The target is a SpoIIAA-like protein.

Target sequence: MGIIHARFYGETPLSVFEEYFQYLANNVTTDTIRILQDHGKALPTIKPSEIDKLAHYCNLYLAGFSKVKIAYVSDTPKGIALAMLFKDQIDSTKFSIKIFSERDTALEWLSPHTKPHLIGLI

Starting nanobody, numbered sequentially along the chain: QVQLVESGGALVQPGGSLRLSCAASGFTFRLSNMRWYRQAPGKEREWVAGINKGTGKTSYEDSVKGRFTISRDDARNTVYLQMNSLKPEDTAVYYCAAIETRLGPDIHIRFYWGQGTQVTVSS

In silico complex, binder last:
Amino acid sequence: MGIIHARFYGETPLSVFEEYFQYLANNVTTDTIRILQDHGKALPTIKPSEIDKLAHYCNLYLAGFSKVKIAYVSDTPKGIALAMLFKDQIDSTKFSIKIFSERDTALEWLSPHTKPHLIGLI
Amino acid sequence: QVQLVESGGALVQPGGSLRLSCAASGFTFRLSNMRWYRQAPGKEREWVAGINKGTGKTSYEDSVKGRFTISRDDARNTVYLQMNSLKPEDTAVYYCAAIETRLGPDIHIRFYWGQGTQVTVSS
């Protein structure tokens, strides 16, 4: 299992992220997880007051991983602002979250490997 | 181009029934978990029902259990919501959503949303 690619379209309320975290927990079997989370022009409809719930869902469903690395890609100021708020609320010893405007730079940060099909060599 | 097009929303009296449809194109419907959400005026969009790819396992929000039934037709790329015993509290814009997963060198997870259909339950 290599880099997980997740791509979001349209409006994305809090419940979509809960389902997304559940999906990762149910389908990724490695001890660590590396995610390219590509929001592009998608519009998160999560309110700032909901960031603590988002963090709770993340901790709950991803509890089984020892390390979670997320490259968050967004083309919108709202998407970037939401990612910054979430990053401030999450445990930085377990979660490594970095925000990018370009996909290629995000992929470079996620992996020293040059081929996307390489799995678990680190 | 991905499309999710909801239809069947209407004005109905309390106790009435409606069947919503969501026609899907531009993605692999059979590899997608399908969901219905709703958004009442002044409220947040909330999950209503889901049906998973493969097994067809269904799930429902507590307030609609026993009244609503989700189903899917993979041959027609369509998901349905049968709504019975409708209440004024069910008044909302109803949205179809899809979570498509594809296996390859990496796992790709894609989320798609429809534009919504209005359901109004009023005497």

All structures and binding effects here are computed predictions, not measurements.

Q: How does the binder mutant Ile109His/Arg110Trp compare with the starting design?

A: It is predicted to underperform, so the starting design stays. Binder Ile109, in CDR3, makes backbone hydrogen bonds with target strand residues His5 and Arg7 and rests against Ala6 and Tyr23. Binder Arg110 lies against target Tyr9. The mutant cannot be placed reliably on the target. Polar histidine may suit this hydrophobic spot poorly, but neither replacement is tested alone.

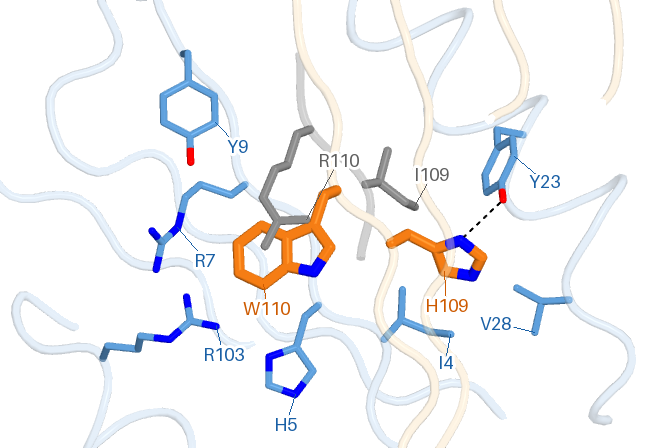
Ile109His/Arg110Trp near target His5, Arg7, Tyr9 and Tyr23, with old side chains gray, new ones orange and target residues blue. Here and below, any dashes link polar atoms that lie close in one sampled model; the text follows the consensus of the predictions, so the two can differ.

Q: Is it true that Leu103Trp/Pro105Tyr/Ile109Leu would leave binding unaffected?

A: No, predicted binding rises, and all three replacements are kept. Binder Leu103 and Pro105 make no lasting contact, whereas Trp103 reaches target Asn27, and Tyr105 lies against target Met1 and Gly2. Binder Tyr105 also forms a backbone hydrogen bond with that glycine, while Leu109 keeps isoleucine's contacts and adds target Ile4. Elsewhere, binder Tyr37 meets target Ser15, and binder Phe111 leaves target Val16. The benefit plausibly comes from extending CDR3's hold to the target's N-terminus.

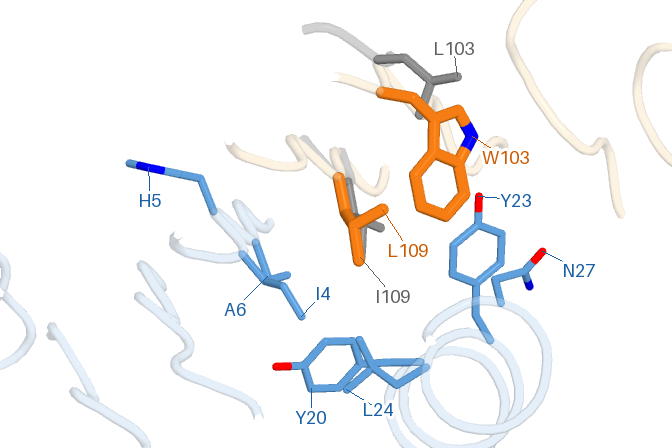
Ile109Leu and Leu103Trp near target Ile4, Ala6, Tyr23 and Asn27.

Q: With Ile107Leu/Arg110Tyr, does the binder become less sticky toward the target?

A: No, it is predicted to become stickier, making this the best design so far. Binder Leu107 keeps the backbone bonds to target Ile3 and His5 and the contact with Ile4, but loses Met1. Binder Tyr110 touches target Arg7 as well as Tyr9, and removing a positive charge beside that arginine may help. Binder Trp103 picks up target Met1 and a hydrogen bond to Tyr23, while binder Leu109 trades target Ile4 for Tyr20.

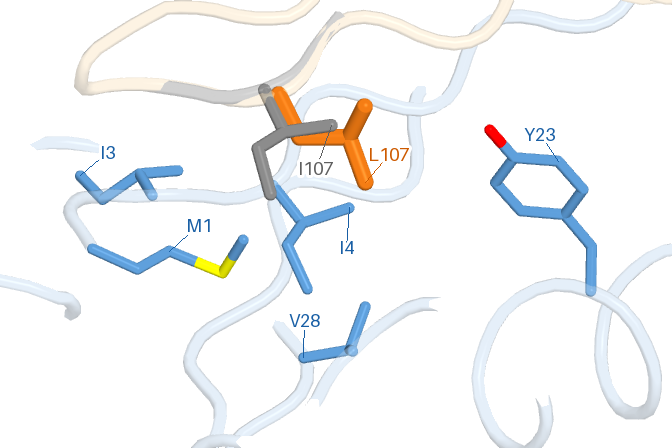
Ile107Leu near target Met1, Ile3 and Ile4.

Q: How does binding shift, if at all, with Leu109Met/Phe111Val?

A: Predicted binding shifts sharply downward, and the mutant is discarded. The binder slips along the target strand. Its Met109 takes over the former role of Phe111, bonding to the backbone of target Arg7 and Tyr9 and touching Phe8 and Tyr20. Binder Val111 is left with a backbone bond to target Tyr9 and a contact with Val16. Valine may be a poor fit for the aromatic site.

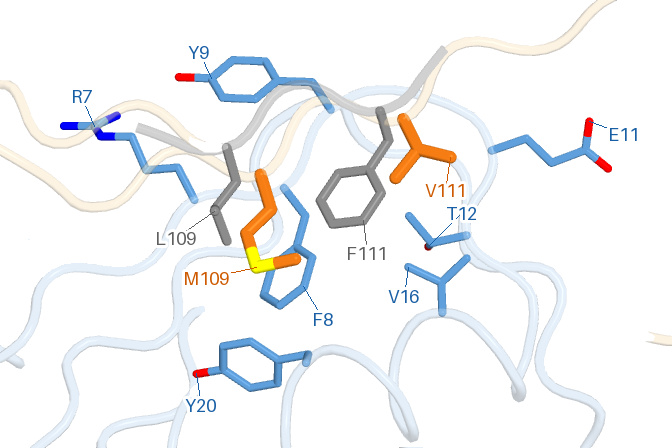
Leu109Met/Phe111Val near target Phe8, Val16 and Tyr20, with the old binder laid onto the new pose.

Q: Is binding lost with Trp103Arg/Asp106Arg/Phe111Arg?

A: Yes, predicted binding declines steeply, and nothing is kept. In the best design so far, binder Trp103 touches target Met1, Tyr23 and Asn27, binder Asp106 hydrogen-bonds to target His5 and the Ile3 backbone, and binder Phe111 sits against target Phe8 and Tyr20. No dependable pose emerges for the mutant. The arginines probably bring charge where aromatic rings fit, besides removing a hydrogen-bond acceptor.

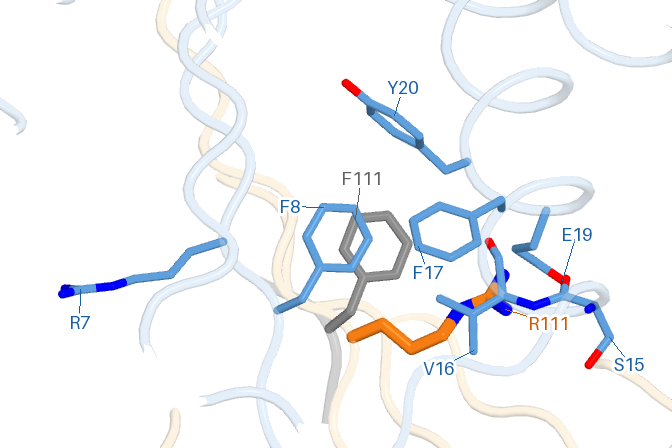
Phe111Arg laid onto the earlier pose, near target Phe8, Val16 and Tyr20.

Q: Does the binder bind the target better with Arg35Lys/Thr101Leu?

A: No, it is predicted to bind far worse and is dropped. Binder Arg35, in CDR1, forms a salt bridge with Glu19 on the target helix, and binder Thr101 touches Tyr23 on the same helix. Lysine keeps the charge but has less reach, and leucine adds bulk. With the mutant's placement uncertain, the contacts do not explain so large a loss.

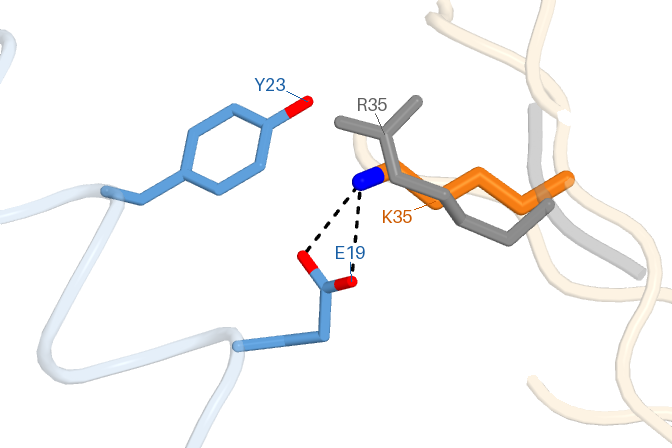
Arg35Lys near target Glu19 and Tyr23.

Q: How does Arg35Thr/His108Glu/Leu109Gln compare with the best design so far?

A: It is predicted to underperform badly and is set aside. Its binding position is unresolved, but threonine cannot reproduce the salt bridge to target Glu19. Glutamine also brings a polar amide to where binder Leu109 meets target Ala6, Tyr20 and Tyr23. Either could matter, as could disturbing the contact of binder His108 with target His5.

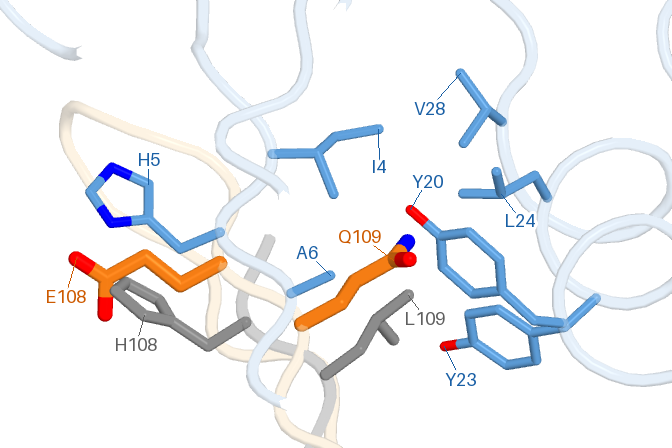
Leu109Gln and His108Glu near target His5, Ala6, Tyr20 and Tyr23.

Q: Is it true that Tyr105Trp/Phe111Ile would leave binding unaffected?

A: No, computed binding drops greatly, so neither replacement is kept. Binder Tyr105 normally covers target Met1 and Gly2, and binder Phe111 meets target Phe8 and Tyr20. The mutant has no trustworthy pose, but branched isoleucine may be a poor substitute for a flat ring among aromatic neighbors.

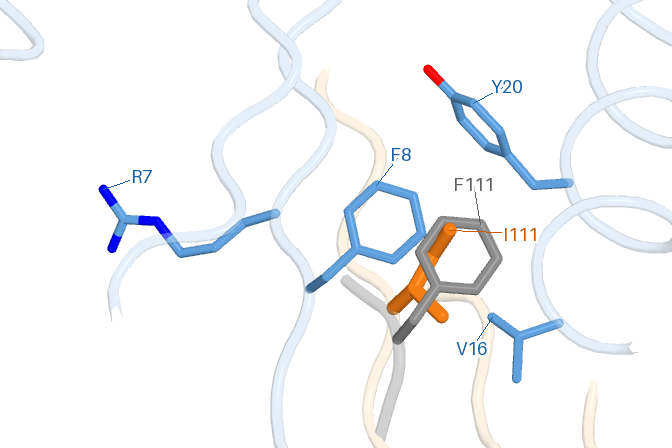
Phe111Ile near target Phe8, Val16 and Tyr20.

Q: With Asn33Thr/Ile99Glu/Tyr105Phe, does the binder become less sticky?

A: Yes, it is predicted to be far less sticky and is rejected. Binder Asn33 has no stable contact, and phenylalanine retains the ring that binder Tyr105 lays against target Met1 and Gly2. Binder Ile99, however, touches target Glu19, so glutamate there could bring like charges together. This remains an inference, since the mutant cannot be positioned with confidence.

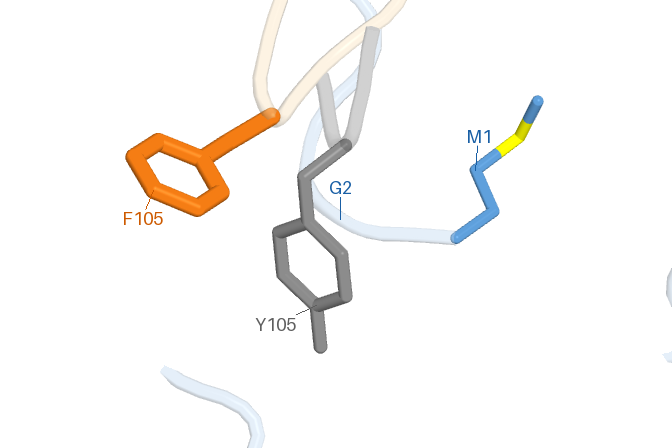
Tyr105Phe laid onto the earlier pose, near target Met1 and Gly2.

Q: Can you tell how binding shifts, if at all, with Thr101Phe/Leu109Thr/Phe111Ile?

A: Predicted binding shifts downward, and the best design so far stands. Binder Phe101 spreads across target Glu19, Tyr20 and Tyr23, where threonine touches only the last. The strand pairing slips again, however: binder Thr109 bonds to the backbone of target Arg7 and Tyr9, and binder Ile111 touches target Val16 instead of Phe8 and Tyr20. Smaller side chains at 109 and 111 seem unable to hold the original alignment.

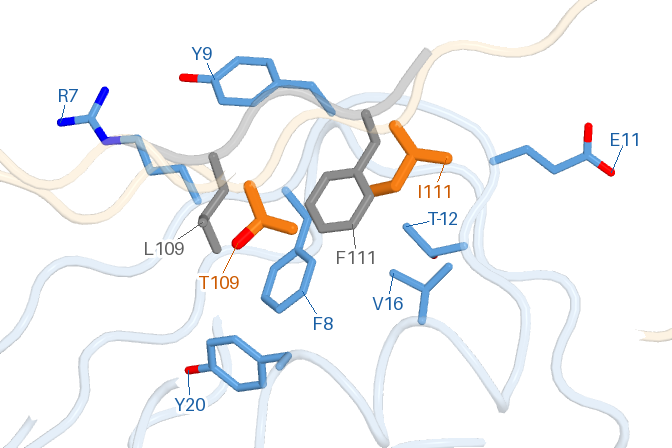
Leu109Thr and Phe111Ile near target Phe8, Tyr9 and Val16, with the old binder laid onto the new pose.

Q: Is binding lost with Ile99Ala/Asp106Phe/Phe111Trp?

A: Yes, modeled binding declines severely, and the mutant is discarded. No reliable complex is found, leaving several possible causes. Alanine offers less surface to target Glu19, phenylalanine cannot make aspartate's hydrogen bonds to target Ile3 and His5, and tryptophan may crowd target Phe8 and Tyr20.

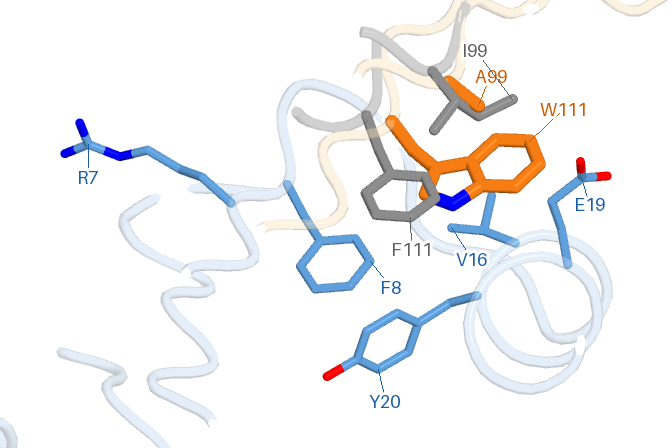
Phe111Trp and Ile99Ala laid onto the earlier pose, near target Phe8, Glu19 and Tyr20.

Q: Does the binder bind better with Tyr105His/Leu109Asp?

A: No, it is expected to bind much worse, and neither replacement stays. The pose is uncertain, but burying aspartate's charge where leucine meets target Ala6, Tyr20 and Tyr23 would probably be costly. Histidine also offers a smaller ring to target Met1 and Gly2.

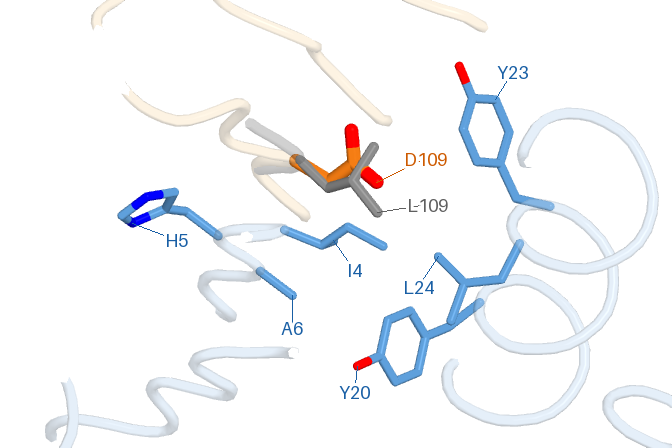
Leu109Asp laid onto the earlier pose, near target Ala6, Tyr20 and Tyr23.

Q: How does Asp106Gly/Phe111Trp/Tyr112Glu compare with the best design so far?

A: It is predicted to fall far short and is not kept. Without a settled pose, the reasons are tentative. Glycine removes the side chain that hydrogen-bonds to target Ile3 and His5, tryptophan may again be too bulky beside target Phe8 and Tyr20, and glutamate takes away the ring that binder Tyr112 rests on target Tyr9.

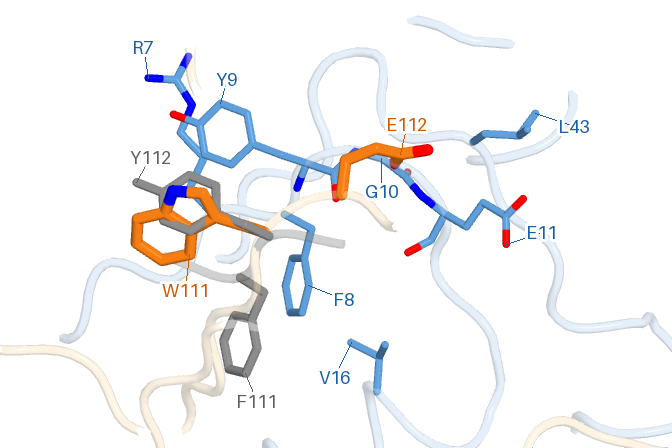
Phe111Trp and Tyr112Glu laid onto the earlier pose, near target Phe8, Tyr9 and Val16.

Q: Is it true that Thr101Val/Tyr110Asp would leave binding unaffected?

A: No, predicted binding rises, and both replacements are carried forward. Binder Val101 keeps the contact with target Tyr23, exchanging a hydroxyl for a methyl that may suit the ring better while adding little bulk. Binder Asp110 still touches target Tyr9 but loses Arg7. A negative charge near that arginine could help, although no salt bridge appears. The contacts alone do not explain the gain.

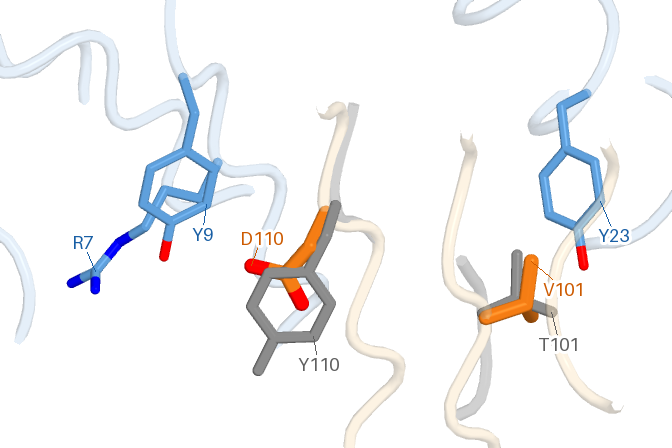
Thr101Val/Tyr110Asp near target Arg7, Tyr9 and Tyr23.

Q: With Arg35Lys/Leu107Thr/Asp110Glu, does the binder become less sticky?

A: Yes, it is predicted to be much less sticky and is dropped. Binder Lys35 keeps the salt bridge to target Glu19, and binder Glu110 adds a hydrogen bond to target Tyr9. Binder Thr107 retains its backbone bonds but no longer rests against target Met1 and Ile4. Binder Trp103 and Tyr105 also lose target Met1, and binder Leu109 loses target Tyr20. A loosened hydrophobic cluster around the target's N-terminus is a plausible cause.

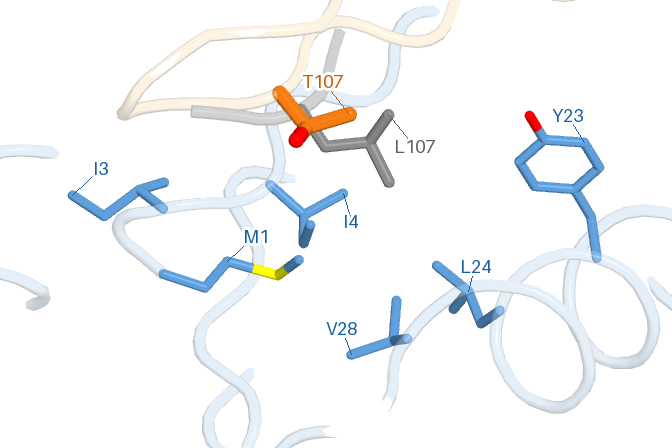
Leu107Thr near target Met1, Ile3 and Ile4.

The best design overall carries Thr101Val/Leu103Trp/Pro105Tyr/Ile107Leu/Ile109Leu/Arg110Asp and is predicted to bind far better than the start.

Final sequence: QVQLVESGGALVQPGGSLRLSCAASGFTFRLSNMRWYRQAPGKEREWVAGINKGTGKTSYEDSVKGRFTISRDDARNTVYLQMNSLKPEDTAVYYCAAIEVRWGYDLHLDFYWGQGTQVTVSS

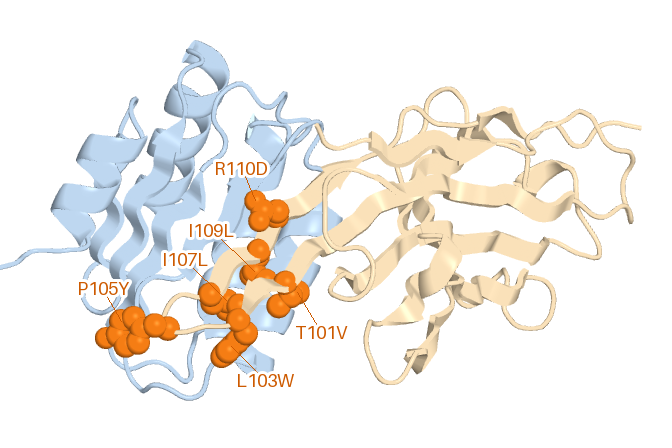
The final complex, with the target pale blue, the binder pale orange and the side chains that differ from the start as orange spheres.

The predictions favor a CDR3 that pairs backbone to backbone with target residues Gly2 through Tyr9. Binder Leu107, Leu109 and Phe111 appear to carry this interface, with the two leucines supplying hydrophobic bulk and the phenyl ring fitting against target Phe8 and Tyr20. The favored design also has aromatic side chains at binder 103 and 105 around target Met1, a hydrogen-bonding aspartate at 106, a compact valine at 101, and binder Arg35 and Ile99 facing target Glu19. Binder position 110 seems more tolerant, accepting tyrosine or aspartate.

The predictions argue against polar side chains at binder 107 or 109, an acid at 99, and replacing Arg35, Asp106 or Phe111. Every mutant combines several replacements, so each of these single-position preferences is an inference.